User: A phenylalanine on a loop marks this site on cysteine desulfurase from Lactobacillaceae. What does a minibinder need in order to fit around it?

The target sequence is: MAFEKAVKLLGDTDTYTISSDIKSYALRDLGFTISKRGTYSYEAPLDQKSPFTPAARLKITVSPELDGFKMNTVNQSGTMSVNIFSHDRTAEFTEQLNFILANLIARDVLVKN

The starting binder, 78 residues long, is: SIEVRFARTQAGFLREGIAEMQGKAGRLSAGQRRELERIKRLFREAAALPTPRPEPYLAVVNRMRDLMNSFDESERRQ

Computed backbone of the complex, before any changes:
């Protein structure tokens, strides 16, 4: 599970790259939490009708050096990736995903390729 | 704004989730009850902000999900 410079979500056509201008204060403002080892973590449901039992949720981790990240859309338990782009509820899930990623892009965390 | 609407939607779900778990209070472990009380406090703190913000509510949503999963696991072991 290596941190990467660029990530494409399962089933997505877009690739996202960690910004060279990324700042730790922006991550904190956006709701990332930091571990003892300095890894930044973010979780959000993409299912806004059932946020506690979401059919899909977004997970992002950023390396302590701010030079790599991981990003995945997963099932409720976080054990398997979910292709939200081919899902029956794709319009709903991708709308929420795009909202979250737009905020990350606006704060110079990610760049959309 | 979209952020305020998002925050208010999360607050509504949290009120419902808190009510649900309070209804199960007699079946919660001591640790689960402590977590529920923490969730209620964090929810009140998020709701007290002069302008609704999604980030503190999202943090509480994630904790509520984990509490509900913990409870469901406890029920399966019985």
């Amino acid at each position: 599970m290596a941190f990467e410079k660029a990530v494409k979500l399962l089933g997505d056509t877009d690739t996202y790259t960690i910004s060279s201008d990324i700042k730790s204060y922006a991550l904190r403002d956006l709701g990332f939490t930091i571990s003892k080892r300095g890894t930044y973590s973010y979780e959000a449901p993409l299912d806004q009708k059932s946020p506690f039992t979401p059919a899909a949720r977004l997970k992002i981790t950023v390396s302590p050096e701010l030079d790599g990240f991981k990003m995945n859309t997963v099932n409720q338990s976080g054990t398997m990736s979910v292709n939200i782009f081919s899902h029956d509820r794709t319009a709903e899930f991708t709308e929420q995903l795009n909202f979250i990623l737009a905020n990350l892009i606006a704060r110079d965390v990610l760049v959309k390729n | 704004s979209i952020e305020v609407r998002f925050a208010r939607t999360q607050a509504g779900f949290l009120r419902e989730g808190i009510a649900e778990m309070q209804g199960k209070a007699g079946r919660l472990s001591a640790g689960q009850r402590r977590e529920l009380e923490r969730i209620k406090r964090l929810f009140r703190e998020a709701a007290a902000l002069p302008t609704p913000r999604p980030e503190p509510y999202l943090a509480v949503v994630n904790r509520m999900r984990d509490l509900m999963n913990s409870f469901d696991e406890s029920e399966r072991r019985q």

Advisor: That residue is the target's Phe52, which lies against binder helices 1 and 3. Helix 1 also reaches the target's Gln48 and Phe99, while helix 3 crosses the target strand from Tyr42 to Pro45. All structures and mutation effects here come from computation, not measurement. Each candidate is built on and compared with the template, meaning the best design so far.

User: What does L58S do?

Advisor: Leu58, in binder helix 3, rests on the target's Tyr42 and Ala44. With serine, predicted affinity decreases sharply, and no reliable pose emerges. Serine is probably too small and polar to cover this hydrophobic patch.

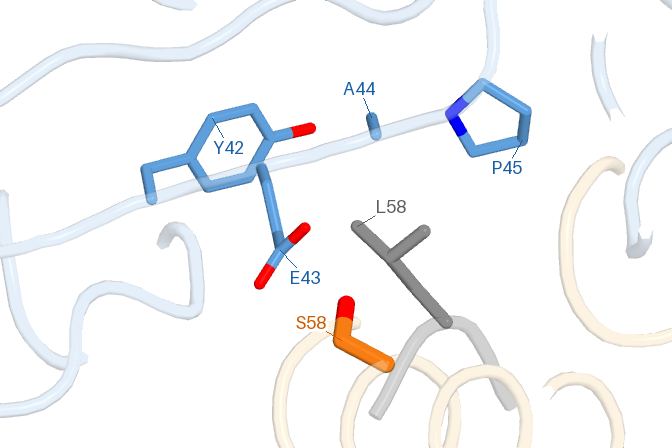
L58S is shown beside target Tyr42 and Ala44, with the old side chain gray, the new one orange and target residues blue. Dashes in these pictures mark polar contacts in a single prediction; a bond that most other predictions lack is treated as absent in the text.

User: And R53Y?

Advisor: Arg53 sits in a binder loop and has no consistent contact with the target. The candidate is predicted to bind more weakly, and its placement is uncertain. The contacts do not explain why.

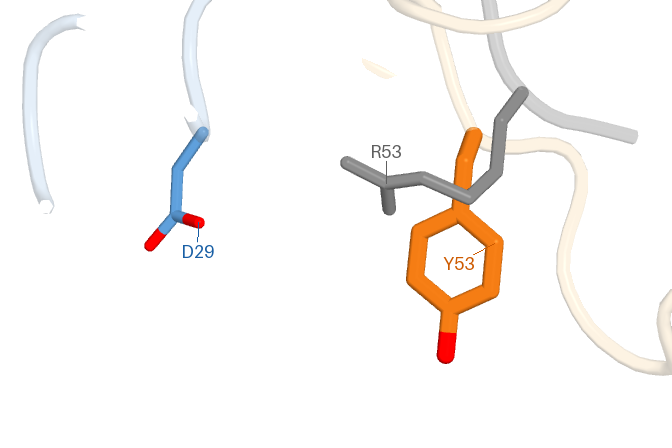
R53Y is shown with target Asp29.

User: What about N62S?

Advisor: Asn62, in helix 3, lies against the target's Glu43 and hydrogen-bonds to its backbone. The modelled interaction gets much weaker, with no dependable pose. Serine can hydrogen-bond too, but may be too short to reach the strand.

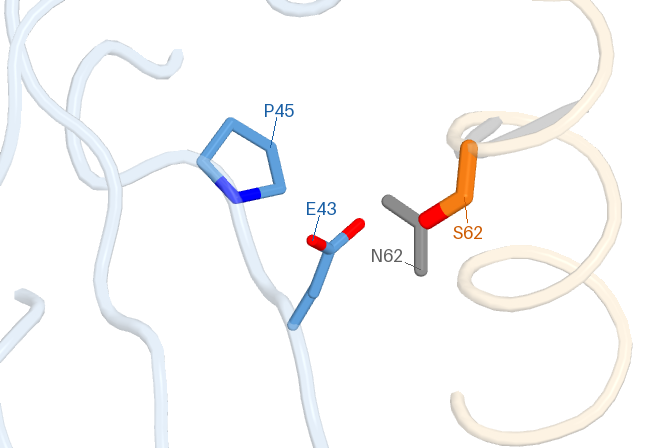
N62S is laid onto the template's pose beside target Glu43 and Pro45.

User: How does R65L fare?

Advisor: Arg65, in helix 3, forms a salt bridge with target Glu43 and leans on Phe52, though it lies near the target's positive Arg57. Leucine is predicted to impair binding severely, leaving the pose unresolved. Hydrophobic bulk seems a poor substitute for the charge pair.

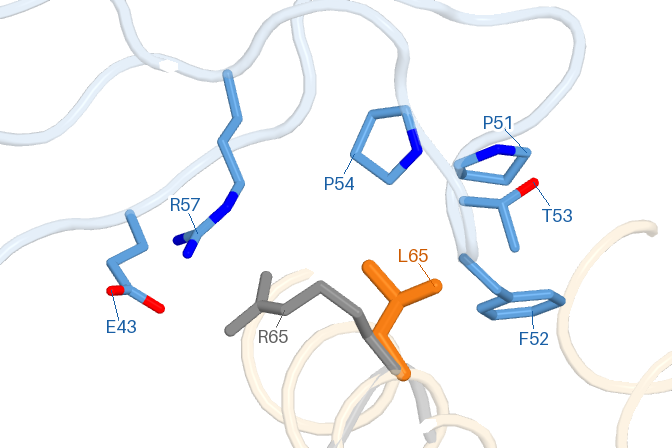
R65L is laid onto the template's pose near target Glu43, Phe52 and Arg57.

User: What happens with G17H?

Advisor: Gly17, in helix 1, just grazes target Phe52. Predicted affinity decreases steeply, and the binder cannot be placed with confidence. Glycine's lack of a side chain probably leaves room for the target's ring.

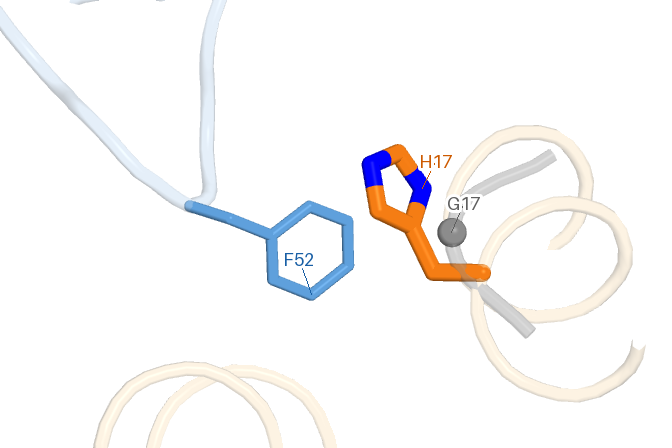
G17H is shown beside target Phe52.

User: And L14E+R65M?

Advisor: Leu14, in helix 1, and Arg65 both touch target Phe52, and the arginine pairs with Glu43. This candidate is predicted to bind far more weakly and has no trustworthy pose. A charge beside the ring and the missing salt bridge could both contribute, but their effects cannot be separated.

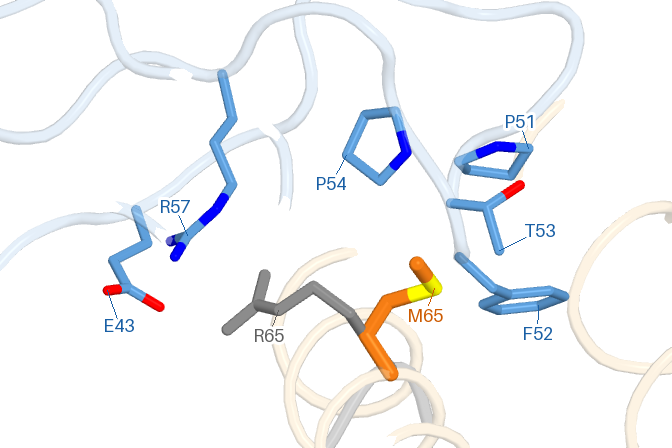
R65M is laid onto the template's pose near target Glu43, Phe52 and Arg57.

User: What does T9L do?

Advisor: Thr9, in helix 1, only brushes target Gln48. The modelled interaction gets weaker and the pose becomes uncertain. Leucine may suit this polar neighbour less well, though so faint a contact explains little.

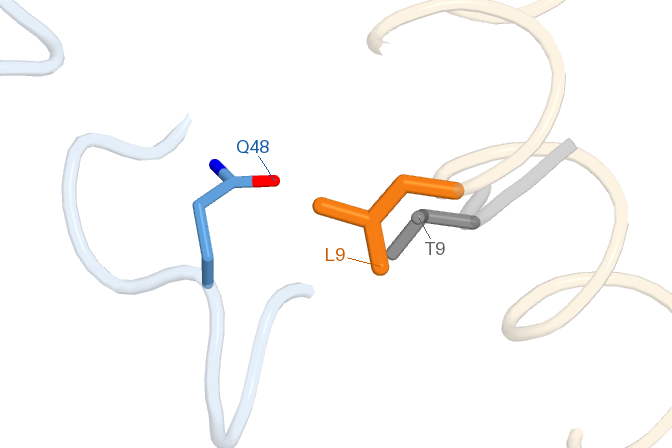
T9L is shown beside target Gln48.

User: What about M68V?

Advisor: Met68, in helix 3, lies against target Phe52. Predicted affinity increases, and this candidate replaces the starting design as the template. Val68 still meets Phe52, and binder Arg65 gains contact with target Pro54. Binder Phe6 loses its packing with Gln48 and Gln96, as does Val61 with Pro51. The compact valine may let helix 3 settle differently against the loop.

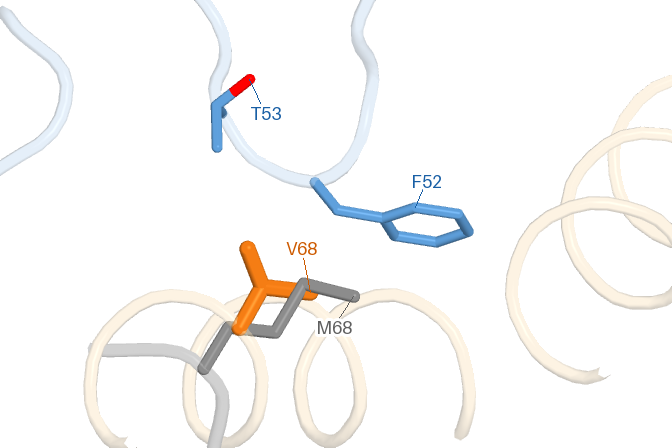
M68V is shown with target Phe52 and Thr53.

User: How does L58K+R65E fare?

Advisor: Leu58 covers target Tyr42 and Ala44, while Arg65 pairs with Glu43 and touches Phe52, Pro54 and Arg57. Together the mutations are predicted to impair binding greatly, and no clear pose remains. Lysine puts a charge on a hydrophobic patch and glutamate could repel Glu43, so either or both may be responsible.

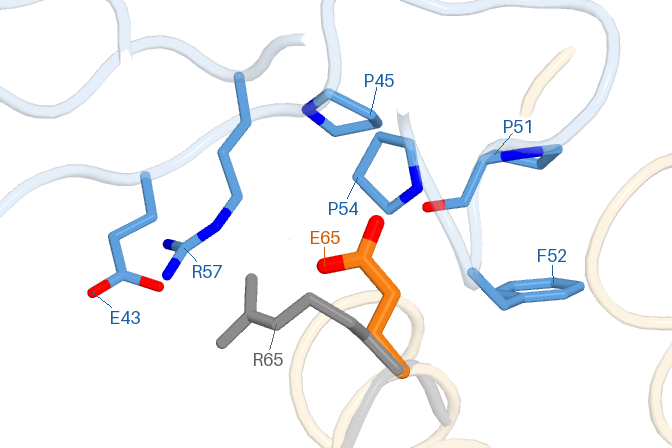
R65E is laid onto the template's pose near target Glu43, Phe52 and Arg57.

User: And F13V+G17V?

Advisor: In helix 1, Phe13 lies against target Gln48, Pro51 and Phe52, and Gly17 skims Phe52. The modelled interaction gets far weaker, without a reliable pose. The pair plausibly removes useful ring surface at one position and crowds the loop at the other.

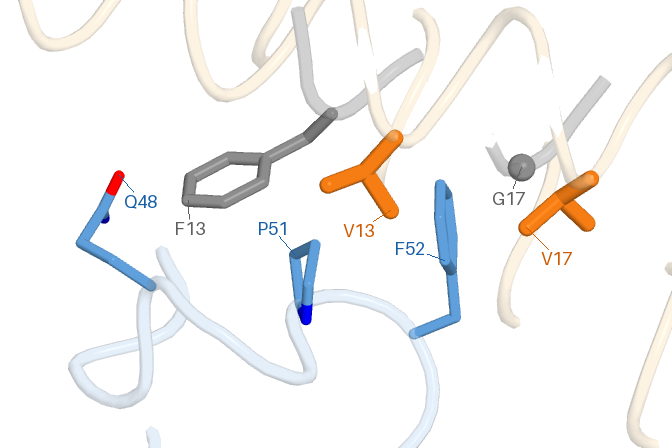
F13V+G17V is shown with target Gln48, Pro51 and Phe52.

User: What happens with N62K?

Advisor: Asn62 supplies the hydrogen bond to the backbone of target Glu43. With lysine, predicted affinity decreases. Lys62 finds no stable partner and the binder shifts. Its Glu3 forms a salt bridge with target Arg107, its Phe6 meets Leu30, and its Thr9 meets Phe99. Meanwhile, binder Ile2, Leu14 and Glu55 leave Phe99, Phe52 and Leu30, respectively. Alongside N62S, this suggests that asparagine's length and amide help position helix 3.

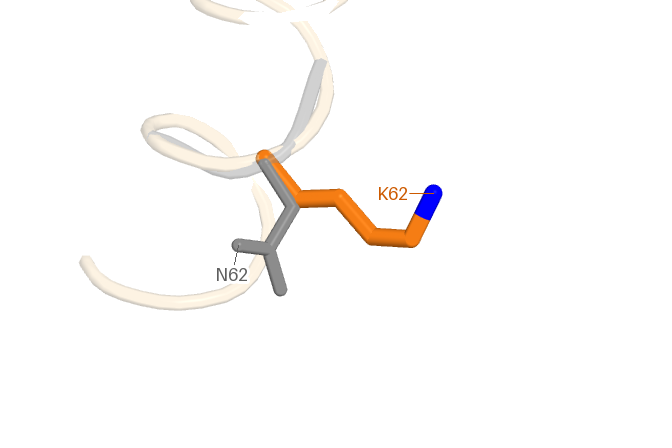
N62K is shown with the old binder laid onto the new pose and no target residue close enough to draw.

User: What about R65F?

Advisor: Arg65 spans the target's Glu43 and Phe52 loop. The phenylalanine candidate is predicted to bind much more weakly, and its placement is unresolved. A ring could pack against the loop, but it cannot form the salt bridge, which is the likely problem.

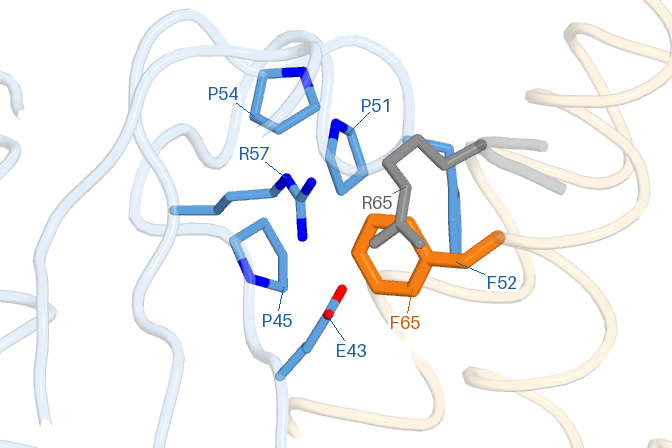
R65F is shown with target Glu43, Phe52, Pro54 and Arg57.

User: And L58I+R65E?

Advisor: These replace the leucine on target Tyr42 and Ala44 and the arginine paired with Glu43. Predicted affinity decreases greatly, with no convincing pose. Position 58 stays hydrophobic, which casts suspicion on the charge reversal, although isoleucine's different branching could also matter.

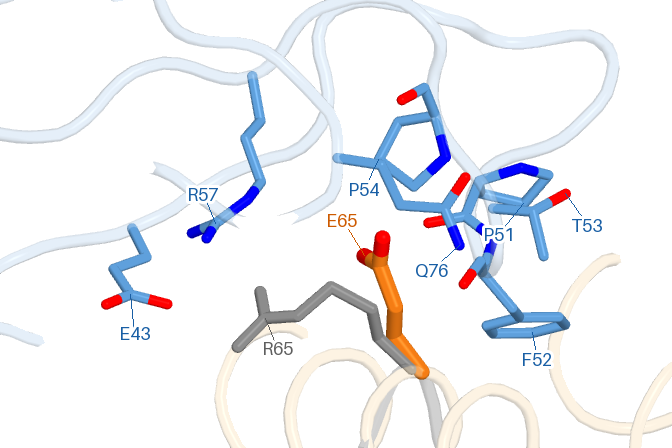
R65E is laid onto the template's pose near target Glu43, Phe52, Arg57 and Gln76.

User: What does M64L do?

Advisor: Met64, in helix 3, presses against target Phe52. Leucine is predicted to impair binding severely, and the binder has no well-defined position. Both residues are hydrophobic, so shape is the likely issue: flexible, unbranched methionine may fit around the ring where leucine cannot.

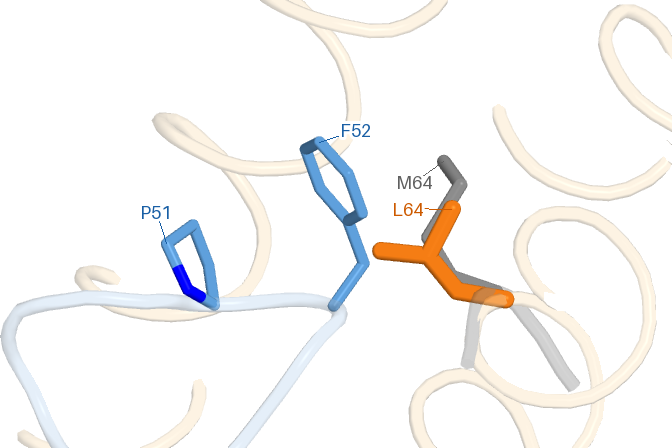
M64L is shown with target Pro51 and Phe52.

User: How does F13Q fare?

Advisor: Phe13 rests on target Gln48, Pro51 and Phe52. The modelled interaction gets much weaker and yields no dependable pose. Glutamine probably lacks the flat, rigid surface that suits this loop.

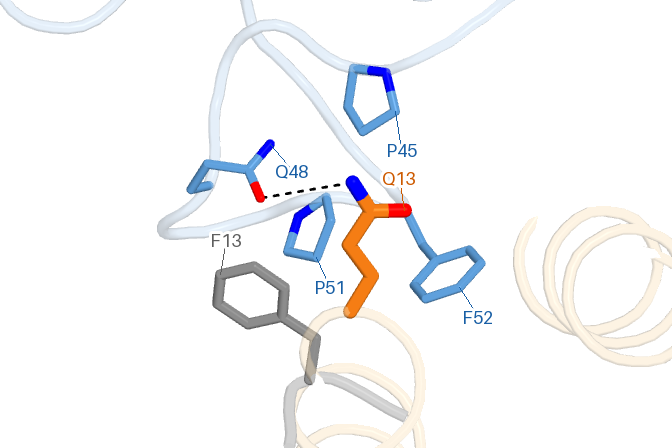
F13Q is shown with target Gln48, Pro51 and Phe52.

User: And F13H?

Advisor: This replaces the same ring against Gln48, Pro51 and Phe52. The candidate is predicted to bind far more tightly and becomes the template, retaining M68V. His13 keeps the packing with target Pro51 and Phe52 and adds a hydrogen bond to the backbone of Gln48. Histidine seems to combine the ring that glutamine lacks with the polar group that phenylalanine lacks.

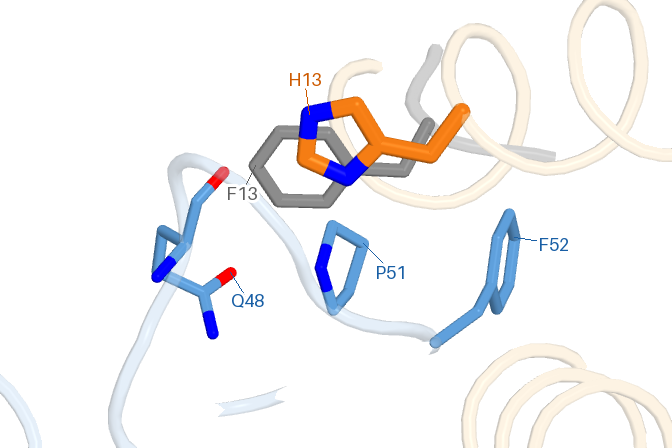
F13H is shown with target Gln48, Pro51 and Phe52.

User: What happens with E55F+V68M?

Advisor: Glu55, in helix 3, touches target Leu30 and Gly31, while Val68 now only brushes Phe52 and Thr53. Predicted affinity decreases. Yet Phe55 reaches target Leu30, Tyr42, Phe99, Ile100, Asn103 and Leu104, and Met68 lies against Phe52. Among other changes, binder Arg5 gains a salt bridge with Glu95, while binder Ile2 leaves Phe99 and Arg65 loses its packing with Pro54 and Arg57. The new contacts may come at the expense of the existing fit. Undoing M68V could contribute, so Phe55 cannot take the blame alone.

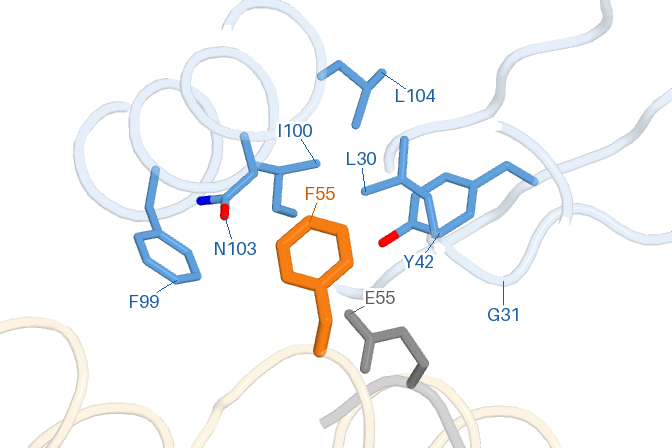
E55F is shown with target Leu30, Tyr42, Phe99 and their neighbours.

User: What about E3Y+F6N?

Advisor: In helix 1, Glu3 grazes target Asn103, and Phe6 rests on Gln96 and Phe99. The pair is predicted to improve binding, and both mutations join the template. Asn6 hydrogen-bonds to Gln96 while still touching Phe99, which Tyr3 only skims. The hydrogen bond is a plausible cause, but neither mutation is tested alone.

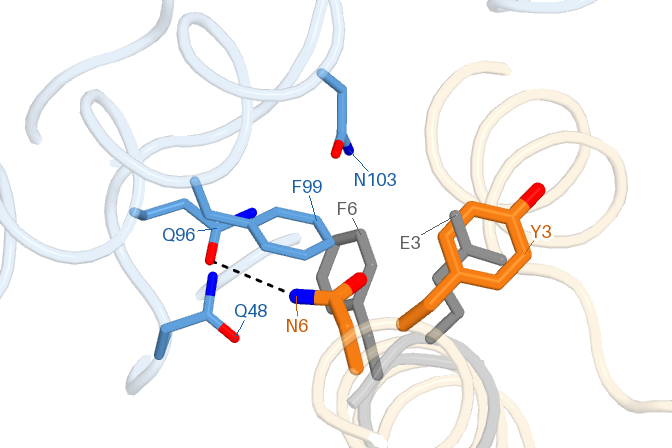
E3Y+F6N is shown with target Gln96, Phe99 and Asn103.

User: And N6L+E55F?

Advisor: Asn6 bonds to target Gln96 and touches Phe99, while Glu55 meets Leu30. The modelled interaction gets weaker, so the template stays. Leu6 keeps Phe99 but loses the hydrogen bond, and Phe55 contacts target Phe99 and Asn103. Binder Tyr3 gains a hydrogen bond to Asn103 and His13 gains packing with Phe52, but binder Gln10 and His13 each lose a hydrogen bond to Gln48. The added hydrophobic surface apparently does not make up for the lost polar contacts.

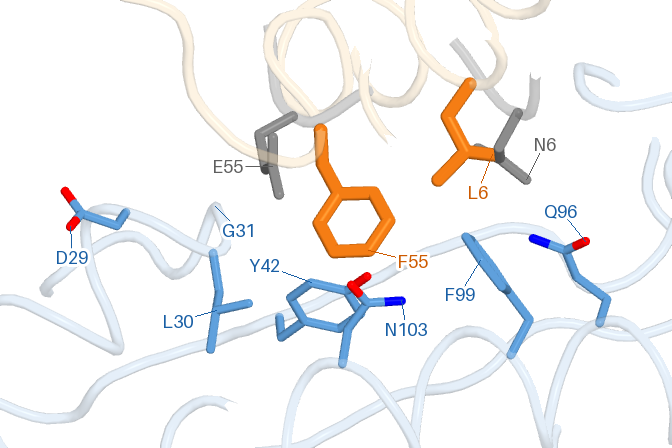
N6L+E55F is shown with target Leu30, Gln96, Phe99 and Asn103.

User: Which design ranks highest overall?

Advisor: The one carrying E3Y+F6N+F13H+M68V. It is predicted to bind far more tightly than the start, and its interface is modelled with confidence.

Its sequence is: SIYVRNARTQAGHLREGIAEMQGKAGRLSAGQRRELERIKRLFREAAALPTPRPEPYLAVVNRMRDLVNSFDESERRQ

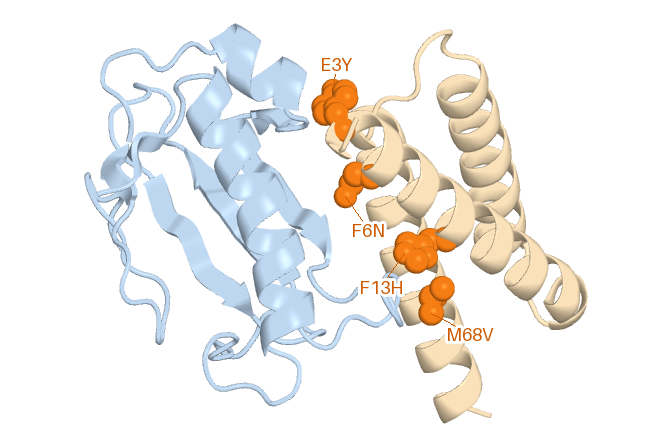
The whole final complex is shown with the target pale blue, the binder pale orange and the side chains of E3Y+F6N+F13H+M68V as orange spheres.

User: So what does this target want from a binder?

Advisor: The predictions favor a closely fitted hydrophobic pocket for target Phe52, made from binder Leu14, Val61, Met64 and Val68, with Gly17 apparently leaving room. Beside it, they favor a ring that can hydrogen-bond: binder His13 touches Pro51 and joins Gln10 in bonding to target Gln48.

Along the target strand, they favor binder Leu58 over Tyr42 and Ala44, the amide of Asn62 at the backbone of Glu43, and positive Arg65 at its side chain. At the edges, binder Ile2 and Asn6 cover Phe99, while binder Asn6 and Asn69 hydrogen-bond to Gln96 and Gln76, respectively.

They disfavor removing the positive charge at binder position 65, the ring at 13 or the asparagine at 62, as well as bulk at 17 and polarity at 58. Even leucine for methionine at 64 carries a large predicted cost, and neither candidate with phenylalanine at 55 improves predicted binding, despite its new contacts.